Designing a nanobody against ribosome-recycling factor

Target, ribosome-recycling factor from Thermotoga petrophila: MVNPIIKEAKEKMKKTLERIEDELRKMRTGKPSPAILEEIKVDYYGVPTPVNQLATISVSEERTLVIKPWDKSVLSLIEKAINASDLGLNPINDGNVIRLVFPSPTTEQREKWVKKAKEIVEEGKIAIRNIRRDILKKIKEDQKEGKIPEDDAKRLENEIQKLTDEFIENLDKVFEIKKEEIMEF

Starting nanobody, numbered sequentially rather than by an antibody scheme: QVQLVESGGSLVQPGGSLRLSCAASGRTFSRYAMGWFRQAPGKEREFVAAISWDGDDTNYADSAKGRFTLSRDNTKNTVYLQMNSLKPDDTAVYYCAARLGLLPFTKSSRVDYWGQGTQVTVSS

The predicted pose of the binder on its target:
Amino acid sequence: MVNPIIKEAKEKMKKTLERIEDELRKMRTGKPSPAILEEIKVDYYGVPTPVNQLATISVSEERTLVIKPWDKSVLSLIEKAINASDLGLNPINDGNVIRLVFPSPTTEQREKWVKKAKEIVEEGKIAIRNIRRDILKKIKEDQKEGKIPEDDAKRLENEIQKLTDEFIENLDKVFEIKKEEIMEF
Amino acid sequence: QVQLVESGGSLVQPGGSLRLSCAASGRTFSRYAMGWFRQAPGKEREFVAAISWDGDDTNYADSAKGRFTLSRDNTKNTVYLQMNSLKPDDTAVYYCAARLGLLPFTKSSRVDYWGQGTQVTVSS
């Protein structure tokens, strides 16, 4: 039977890891990724509609995102939305698809992105440790109030430490995955 | 640079079962959370289920909970979707999806790689 306090901690730590993965995913690294377009919307018949709902977005070997809409009539709308965005990329519209060409990053730019990724992950580790601290305080309070025996309190403290170590390790793994992505590209 | 190939889609009667498979090739499979989406004709592609990189966490759409079971075998680079108690509403093309990262996802905008899809038809 999982103690509710450990379940609470695990859920908070999972949300922290999810947030960090999202931040890293949206990080601009110069790699062609459909994720860079996920917040771009076009006015489709009066409705703000995400580009990924109107088009297939793929990556070509030439460092290019290829945007192929289901309905060719929206090509110019997608082009305008990309130009109005803060992407800093010039879309190439050939009448069938839109291409976004990404410049090749320098070693210096890659190192800067790795450093930023590390900073994001370290913020996640701080949040994980804060969750541990809050949960340990609750365990100590419950012990002092007689709600749990000393042996159970010690067991829960060990469980929260193990959970913390697990999520710190997961954050390290997330960083290494992002670092390899940045350096490989 | 991950290739995803689905199999197992077919015609089944209501109440029947199917197991879908998705074989992955290319980069290290264990770096990816995996999942399934489906799309009926004239409808938006919708989330069905996703599983973490190590298989320990799963998310299911409400329509799939209790009937579908998602699993993965990292030694075979394969994910499986066991679909039981199938209903006509489950008729759709089912797409395998991969996302670089550890945790399961629910939004199609988060998917990095898609399979070609496999047709599931539930009809008497």

All structures and outcomes here are computed predictions, and none has been checked at the bench.

Design 1. The starting nanobody, our first template, receives tryptophan in place of Asp57, glutamine in place of Arg99 and asparagine in place of Leu102. In the template, Asp57 forms a salt bridge with the target's Lys14, and Arg99 bridges to its Glu21 and Asp22 while lying near its Arg25. Leu102 packs against target Asn170 and Val174 and makes a backbone hydrogen bond to Glu21. The design underperforms badly in silico and is dropped. No reliable pose emerges, and the losses of charge pairing and nonpolar packing cannot be separated.

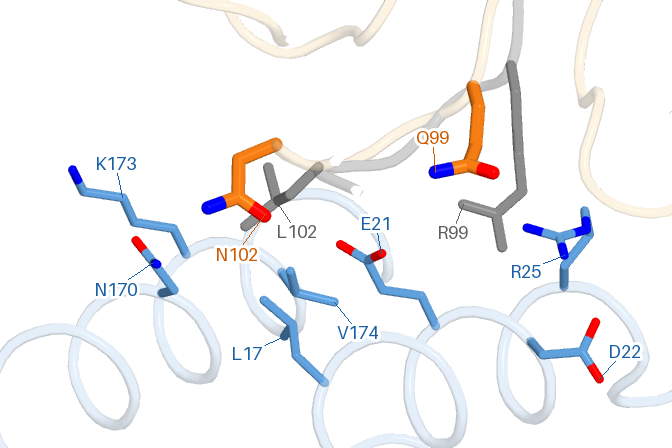
Binder substitutions Leu102Asn and Arg99Gln near target Glu21, Asp22 and Val174, with old side chains gray, new ones orange and target residues blue. Each close-up shows one of several predicted models, with close polar atoms joined by dashes; some don't hold up in repeat predictions, and the text doesn't count them.

Design 2. Glutamine goes in place of Arg110, which forms a salt bridge with target Asp22, packs against target Arg25 and makes a backbone hydrogen bond to it. The nanobody is predicted to bind more tightly and becomes the template. Gln110 only grazes Arg25, so no new contact explains the gain. Removing a positive charge beside the target's arginine may be worth more than the lost bonds.

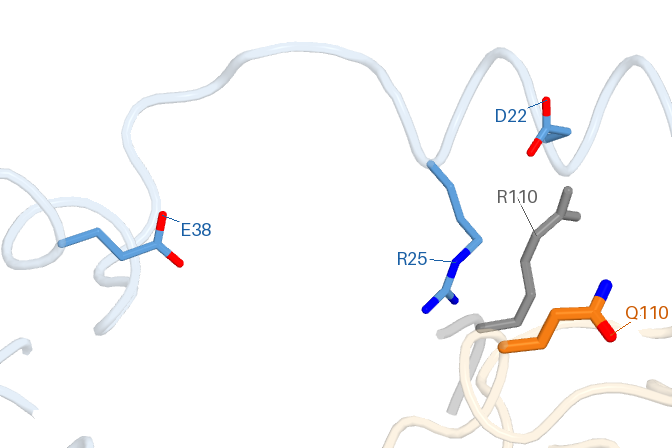
Binder substitution Arg110Gln with target Asp22, Arg25 and Glu38.

Design 3. This design has asparagine in place of Arg31, a CDR1 residue that rests on target Ile177 and pairs with target Glu180. It outperforms the template in silico and replaces it. Asn31 keeps the Ile177 contact and hydrogen-bonds to target Lys173, while the binder's Leu100 gains packing against target Glu181. A short, neutral amide probably suits the neighborhood of a lysine better than a long cation does.

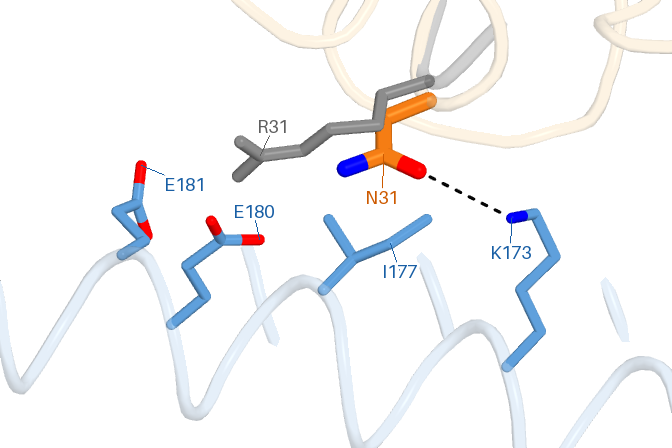
Binder substitution Arg31Asn with target Lys173, Ile177, Glu180 and Glu181.

Design 4. CDR3 takes aspartate in place of Arg99, tyrosine in place of Leu102 and glutamine in place of Asp112. Arg99 currently pairs with target Asp22 and leans on Arg25, Leu102 lies against target Asn170, Lys173 and Val174, and Asp112 has no steady partner. Predicted binding is far weaker, and the template stays. The model finds no dependable pose. Charge reversal at 99 or crowding at 102 could each be responsible.

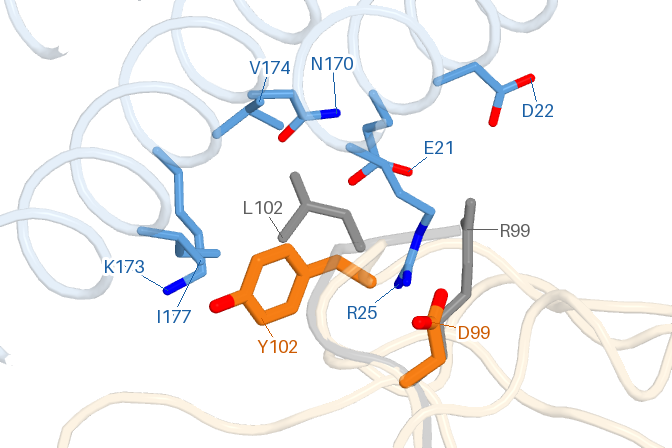
Binder substitutions Leu102Tyr and Arg99Asp, overlaid on the template's pose, near target Asp22, Arg25 and Val174.

Design 5. Proline goes in place of Leu103, which packs against Leu17 and Glu18 on a target helix. The design falls far below the template in silico and is set aside, with no trustworthy placement. Proline lacks leucine's reach, has no backbone NH and restricts the loop's shape, so the cause could be lost packing, a distorted CDR3 or both.

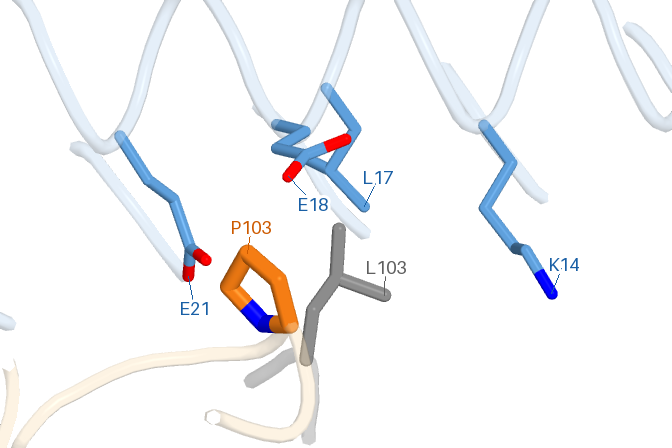
Binder substitution Leu103Pro, overlaid on the template's pose, with target Lys14, Leu17, Glu18 and Glu21.

Design 6. Here we have histidine in place of both Ser30 and Arg99, and glutamate in place of Leu102. Ser30 just brushes target Lys173, Arg99 contacts target Asp22 and Arg25, and Leu102 sits against the target's Val174 patch. The variant is predicted to bind much more weakly and is not kept. Its pose is uncertain. A carboxylate on a partly nonpolar patch is a plausible culprit, though the histidines may contribute.

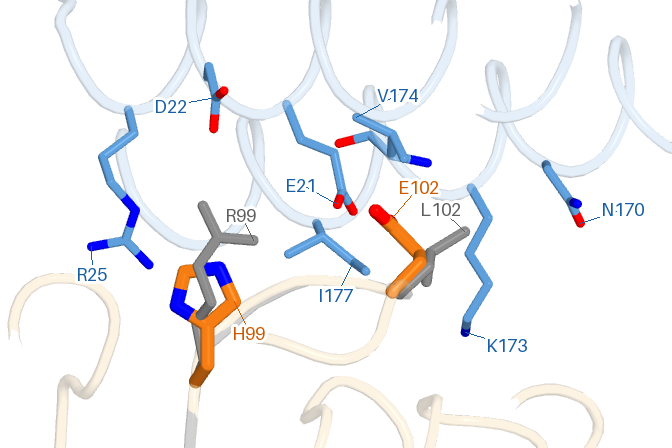
Binder substitutions Leu102Glu and Arg99His, overlaid on the template's pose, near target Glu21, Asp22 and Val174.

Design 7. The substitutions are asparagine in place of Asp54, arginine in place of Leu100 and glycine in place of Gln110. Of the old residues, only Leu100 has steady contacts, with target Ile177 and Glu181. The combination outperforms the template in silico, and all three are carried forward. Arg100 retains that packing and adds a salt bridge to Glu181, although it comes close to the target's positive Lys31. The binder's Asp112 now pairs with that lysine, while Arg99 loses its bridge to target Asp22. Asn54 and Gly110 make no lasting contact. Arginine's ability to pack with its stem and pair with its tip is an attractive explanation, but no design isolates it.

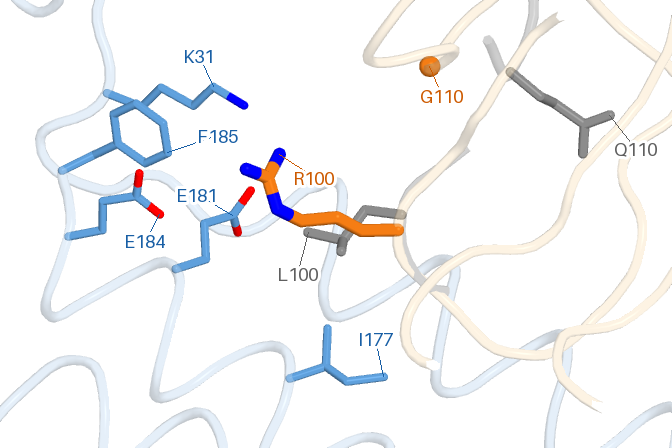
Binder substitutions Leu100Arg and Gln110Gly, with target Lys31, Ile177 and Glu181.

Design 8. The only substitution is aspartate in place of Leu102, whose side chain lies against target Asn170, Lys173 and Val174 and whose backbone bonds to target Glu21. Modelled binding is far weaker, so the template is unchanged. No convincing pose remains, and this time position 102 alone is responsible. Aspartate probably gives up nonpolar packing while bringing a negative charge close to Glu21.

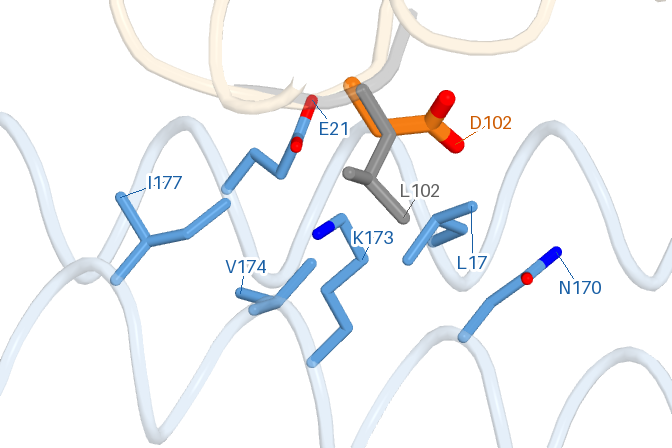
Binder substitution Leu102Asp, overlaid on the template's pose, with target Leu17, Glu21 and Val174.

Design 9. This design carries tryptophan in place of Ser30, glutamine in place of Trp53 and leucine in place of Gly101. Ser30 grazes target Lys173, Trp53 packs against it, and Gly101 lightly touches target Glu21 and Ile177. In silico it underperforms by a wide margin and is discarded. The model cannot place it reliably. Gly101 may leave little room for a side chain, but the other substitutions cannot be excluded.

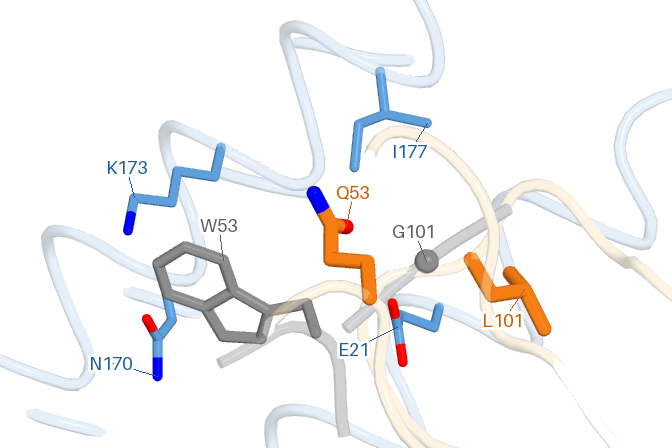
Binder substitutions Gly101Leu and Trp53Gln near target Glu21, Lys173 and Ile177.

Design 10. Asparagine goes in place of Asp57, the CDR2 residue paired with target Lys14. Predicted binding is about the same, and the template is retained. Asn57 hydrogen-bonds to Lys14, and the binder's Ser109 picks up a hydrogen bond to target Glu38. The charge at 57 seems dispensable.

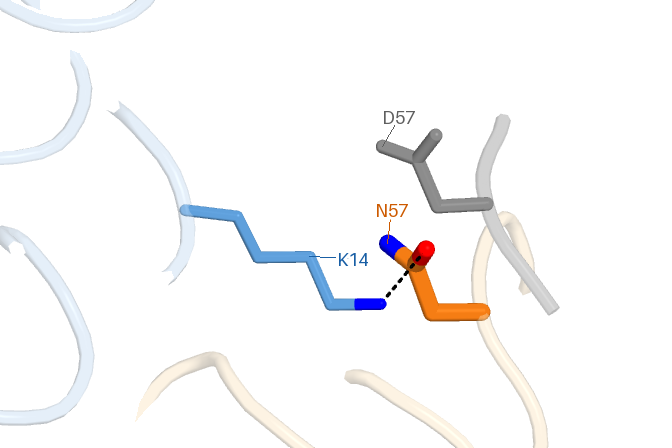
Binder substitution Asp57Asn with target Lys14.

Design 11. We now have proline in place of Asn31, valine in place of Gly101 and aspartate in place of Leu102. Asn31 contacts target Lys173 and Ile177, Gly101 skims target Glu21 and Ile177, and Leu102 occupies the Val174 patch. Much weaker binding is predicted, and none of the three is kept. There is no credible pose. Asp102 alone had this effect in design 8, so we learn little about its companions.

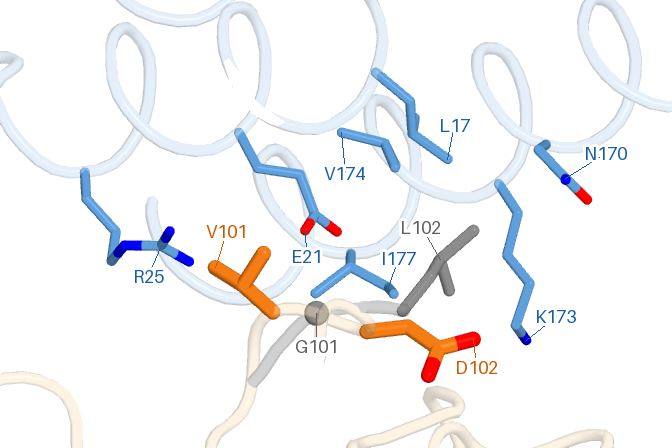
Binder substitutions Leu102Asp and Gly101Val, overlaid on the template's pose, near target Glu21, Val174 and Ile177.

Design 12. Aspartate goes in place of Trp53, whose ring packs against target Lys173. The design runs level with the template in silico and is not adopted. Asp53 forms a salt bridge with Lys173, and the binder's Ser30 gains a backbone hydrogen bond to that lysine as Asn31 loses its bond. Binder Arg27 also packs against target Glu184. Lysine offers both a hydrocarbon stem and a charged tip, and engaging either appears to serve about equally well.

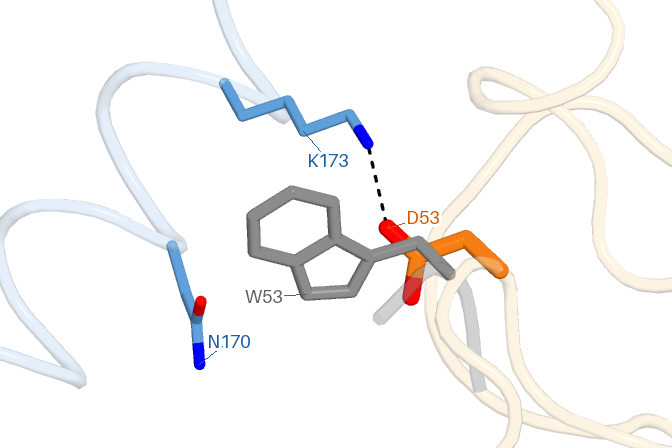
Binder substitution Trp53Asp with target Asn170 and Lys173.

Design 13. The substitutions are glycine in place of Asp57, phenylalanine in place of Gly101 and methionine in place of Leu102. The old residues respectively pair with target Lys14, skim target Glu21 and Ile177, and fill the Val174 patch. This nanobody is predicted to bind more weakly, so the template stands. The pose shifts, with Phe101 packing against target Glu21, Leu24, Arg25, Val174 and Ile177. Met102 keeps the backbone bond to Glu21 but lies against target Leu17 and Asn170. Gly57 has no partner, and Asn31 loses its bond to target Lys173. The ring may push the loop out of its preferred seat, at a cost the added contacts do not repay.

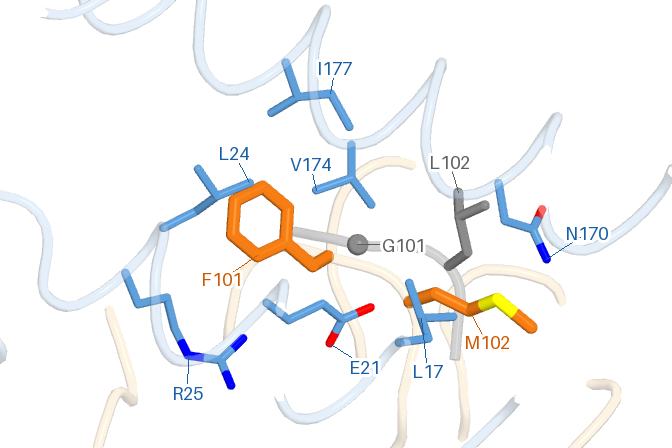
Binder substitutions Leu102Met and Gly101Phe with target Leu17, Glu21, Leu24, Val174 and Ile177.

Design 14. This design has glutamate in place of Asp57, aspartate in place of Arg99 and phenylalanine in place of Leu102. The old residues contact the target's Lys14, Arg25 and Val174 patch, respectively. It underperforms severely in silico and is dropped, lacking any well-defined pose. Like design 4, it combines an acid at 99 with a ring at 102, so those two remain confounded.

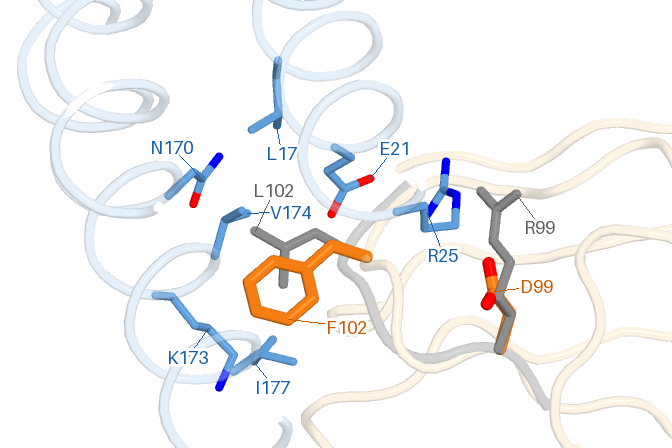
Binder substitutions Leu102Phe and Arg99Asp, overlaid on the template's pose, near target Glu21, Arg25 and Val174.

Design 15. Glycine goes in place of Asp57, the partner of target Lys14, this time alone. Modelled binding hardly changes, and the template remains. Gly57 makes no steady contact, while binder Arg27 gains packing against target Glu184. The Lys14 bridge apparently contributes little, which points to positions 101 and 102 as the likelier source of the loss in design 13.

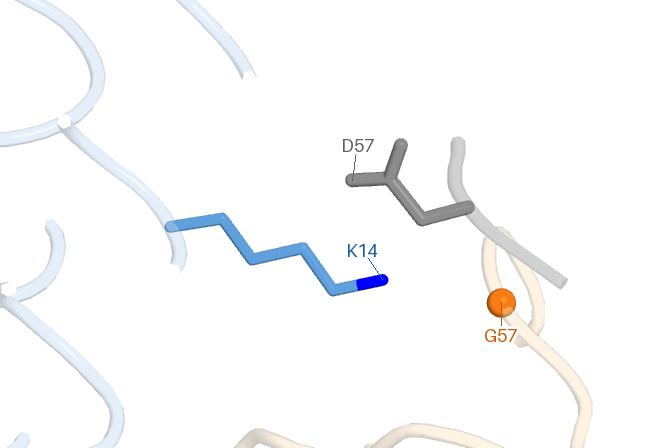
Binder substitution Asp57Gly with target Lys14.

Design 16. Glutamate goes in place of Ser30, which only brushes target Lys173. The result roughly matches the template in silico and is not carried forward. Glu30 is just as marginal a contact, a reminder that opposite charges can be neighbors without forming a salt bridge.

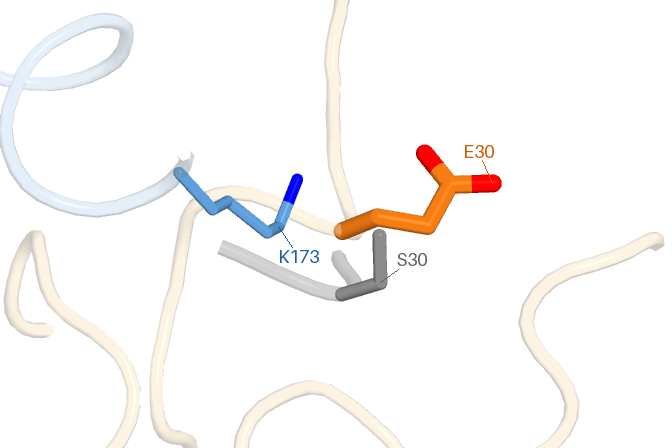
Binder substitution Ser30Glu with target Lys173.

Design 17. The nanobody receives aspartate in place of Trp53, glutamine in place of Arg99 and tyrosine in place of Gly101. In the template, these positions pack against target Lys173, lean on target Arg25, and skim target Glu21 and Ile177, respectively. Binding is predicted to be far weaker, and the template is kept. The pose moves, none of the new residues holds a steady contact, and Asn31 loses its bond to Lys173. Since Asp53 alone was tolerated, the CDR3 substitutions are the likelier cause.

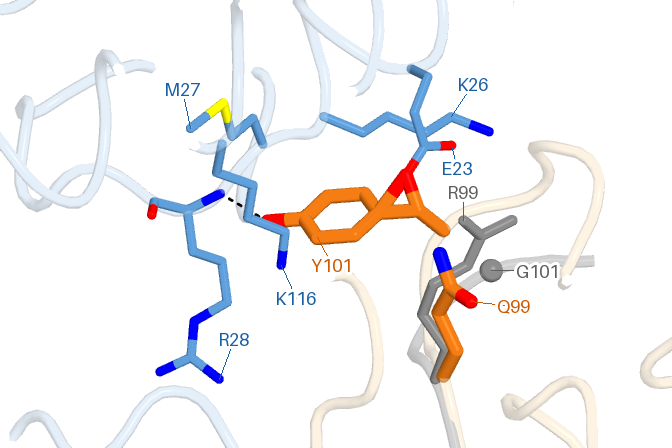
Binder substitutions Gly101Tyr and Arg99Gln, with the template overlaid on the variant's pose, near target Glu23, Lys26 and Arg28.

The best nanobody overall is design 7, which carries Asn31, Asn54, Arg100 and Gly110. It far outperforms the starting sequence in silico, and its interface is modelled with confidence.

Final sequence: QVQLVESGGSLVQPGGSLRLSCAASGRTFSNYAMGWFRQAPGKEREFVAAISWNGDDTNYADSAKGRFTLSRDNTKNTVYLQMNSLKPDDTAVYYCAARRGLLPFTKSSGVDYWGQGTQVTVSS

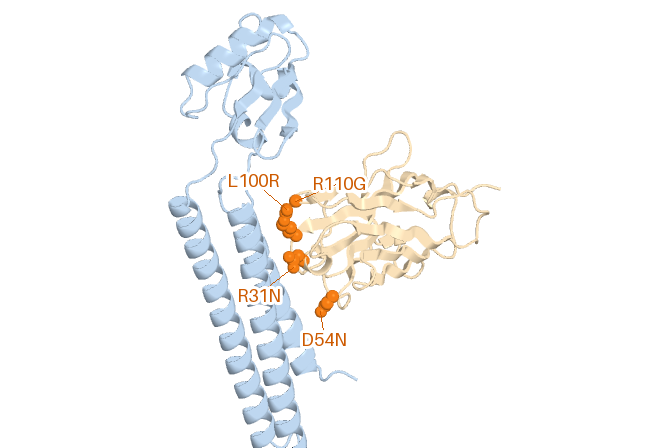
The whole final complex, with the target pale blue, the binder pale orange and side chains that differ from the start shown as orange spheres.

The predictions favor a binder whose CDR3 lays nonpolar side chains against the target's helices. Leu102 covers target Asn170, Lys173 and Val174, Leu103 covers target Lys14, Leu17 and Glu18, and both make backbone hydrogen bonds to target Glu21. Aspartate at 102 and proline at 103 are each enough to lose the modelled pose. Gly101 and Arg99 are also safest left alone, since every design altering them fares worse, although neither was changed singly.

Around this core, the predictions favor a small, neutral polar residue at binder position 31 and an uncharged one rather than arginine at 110. Arginine at 100, pairing with target Glu181 while binder Asp112 meets target Lys31, belongs to the best combination. Binder positions 30, 53 and 57 tolerate the single substitutions tried, with no predicted gain. What this target seems to reward is an undisturbed leucine pair, without added charge or bulk at the tip of the loop, more than a large number of salt bridges.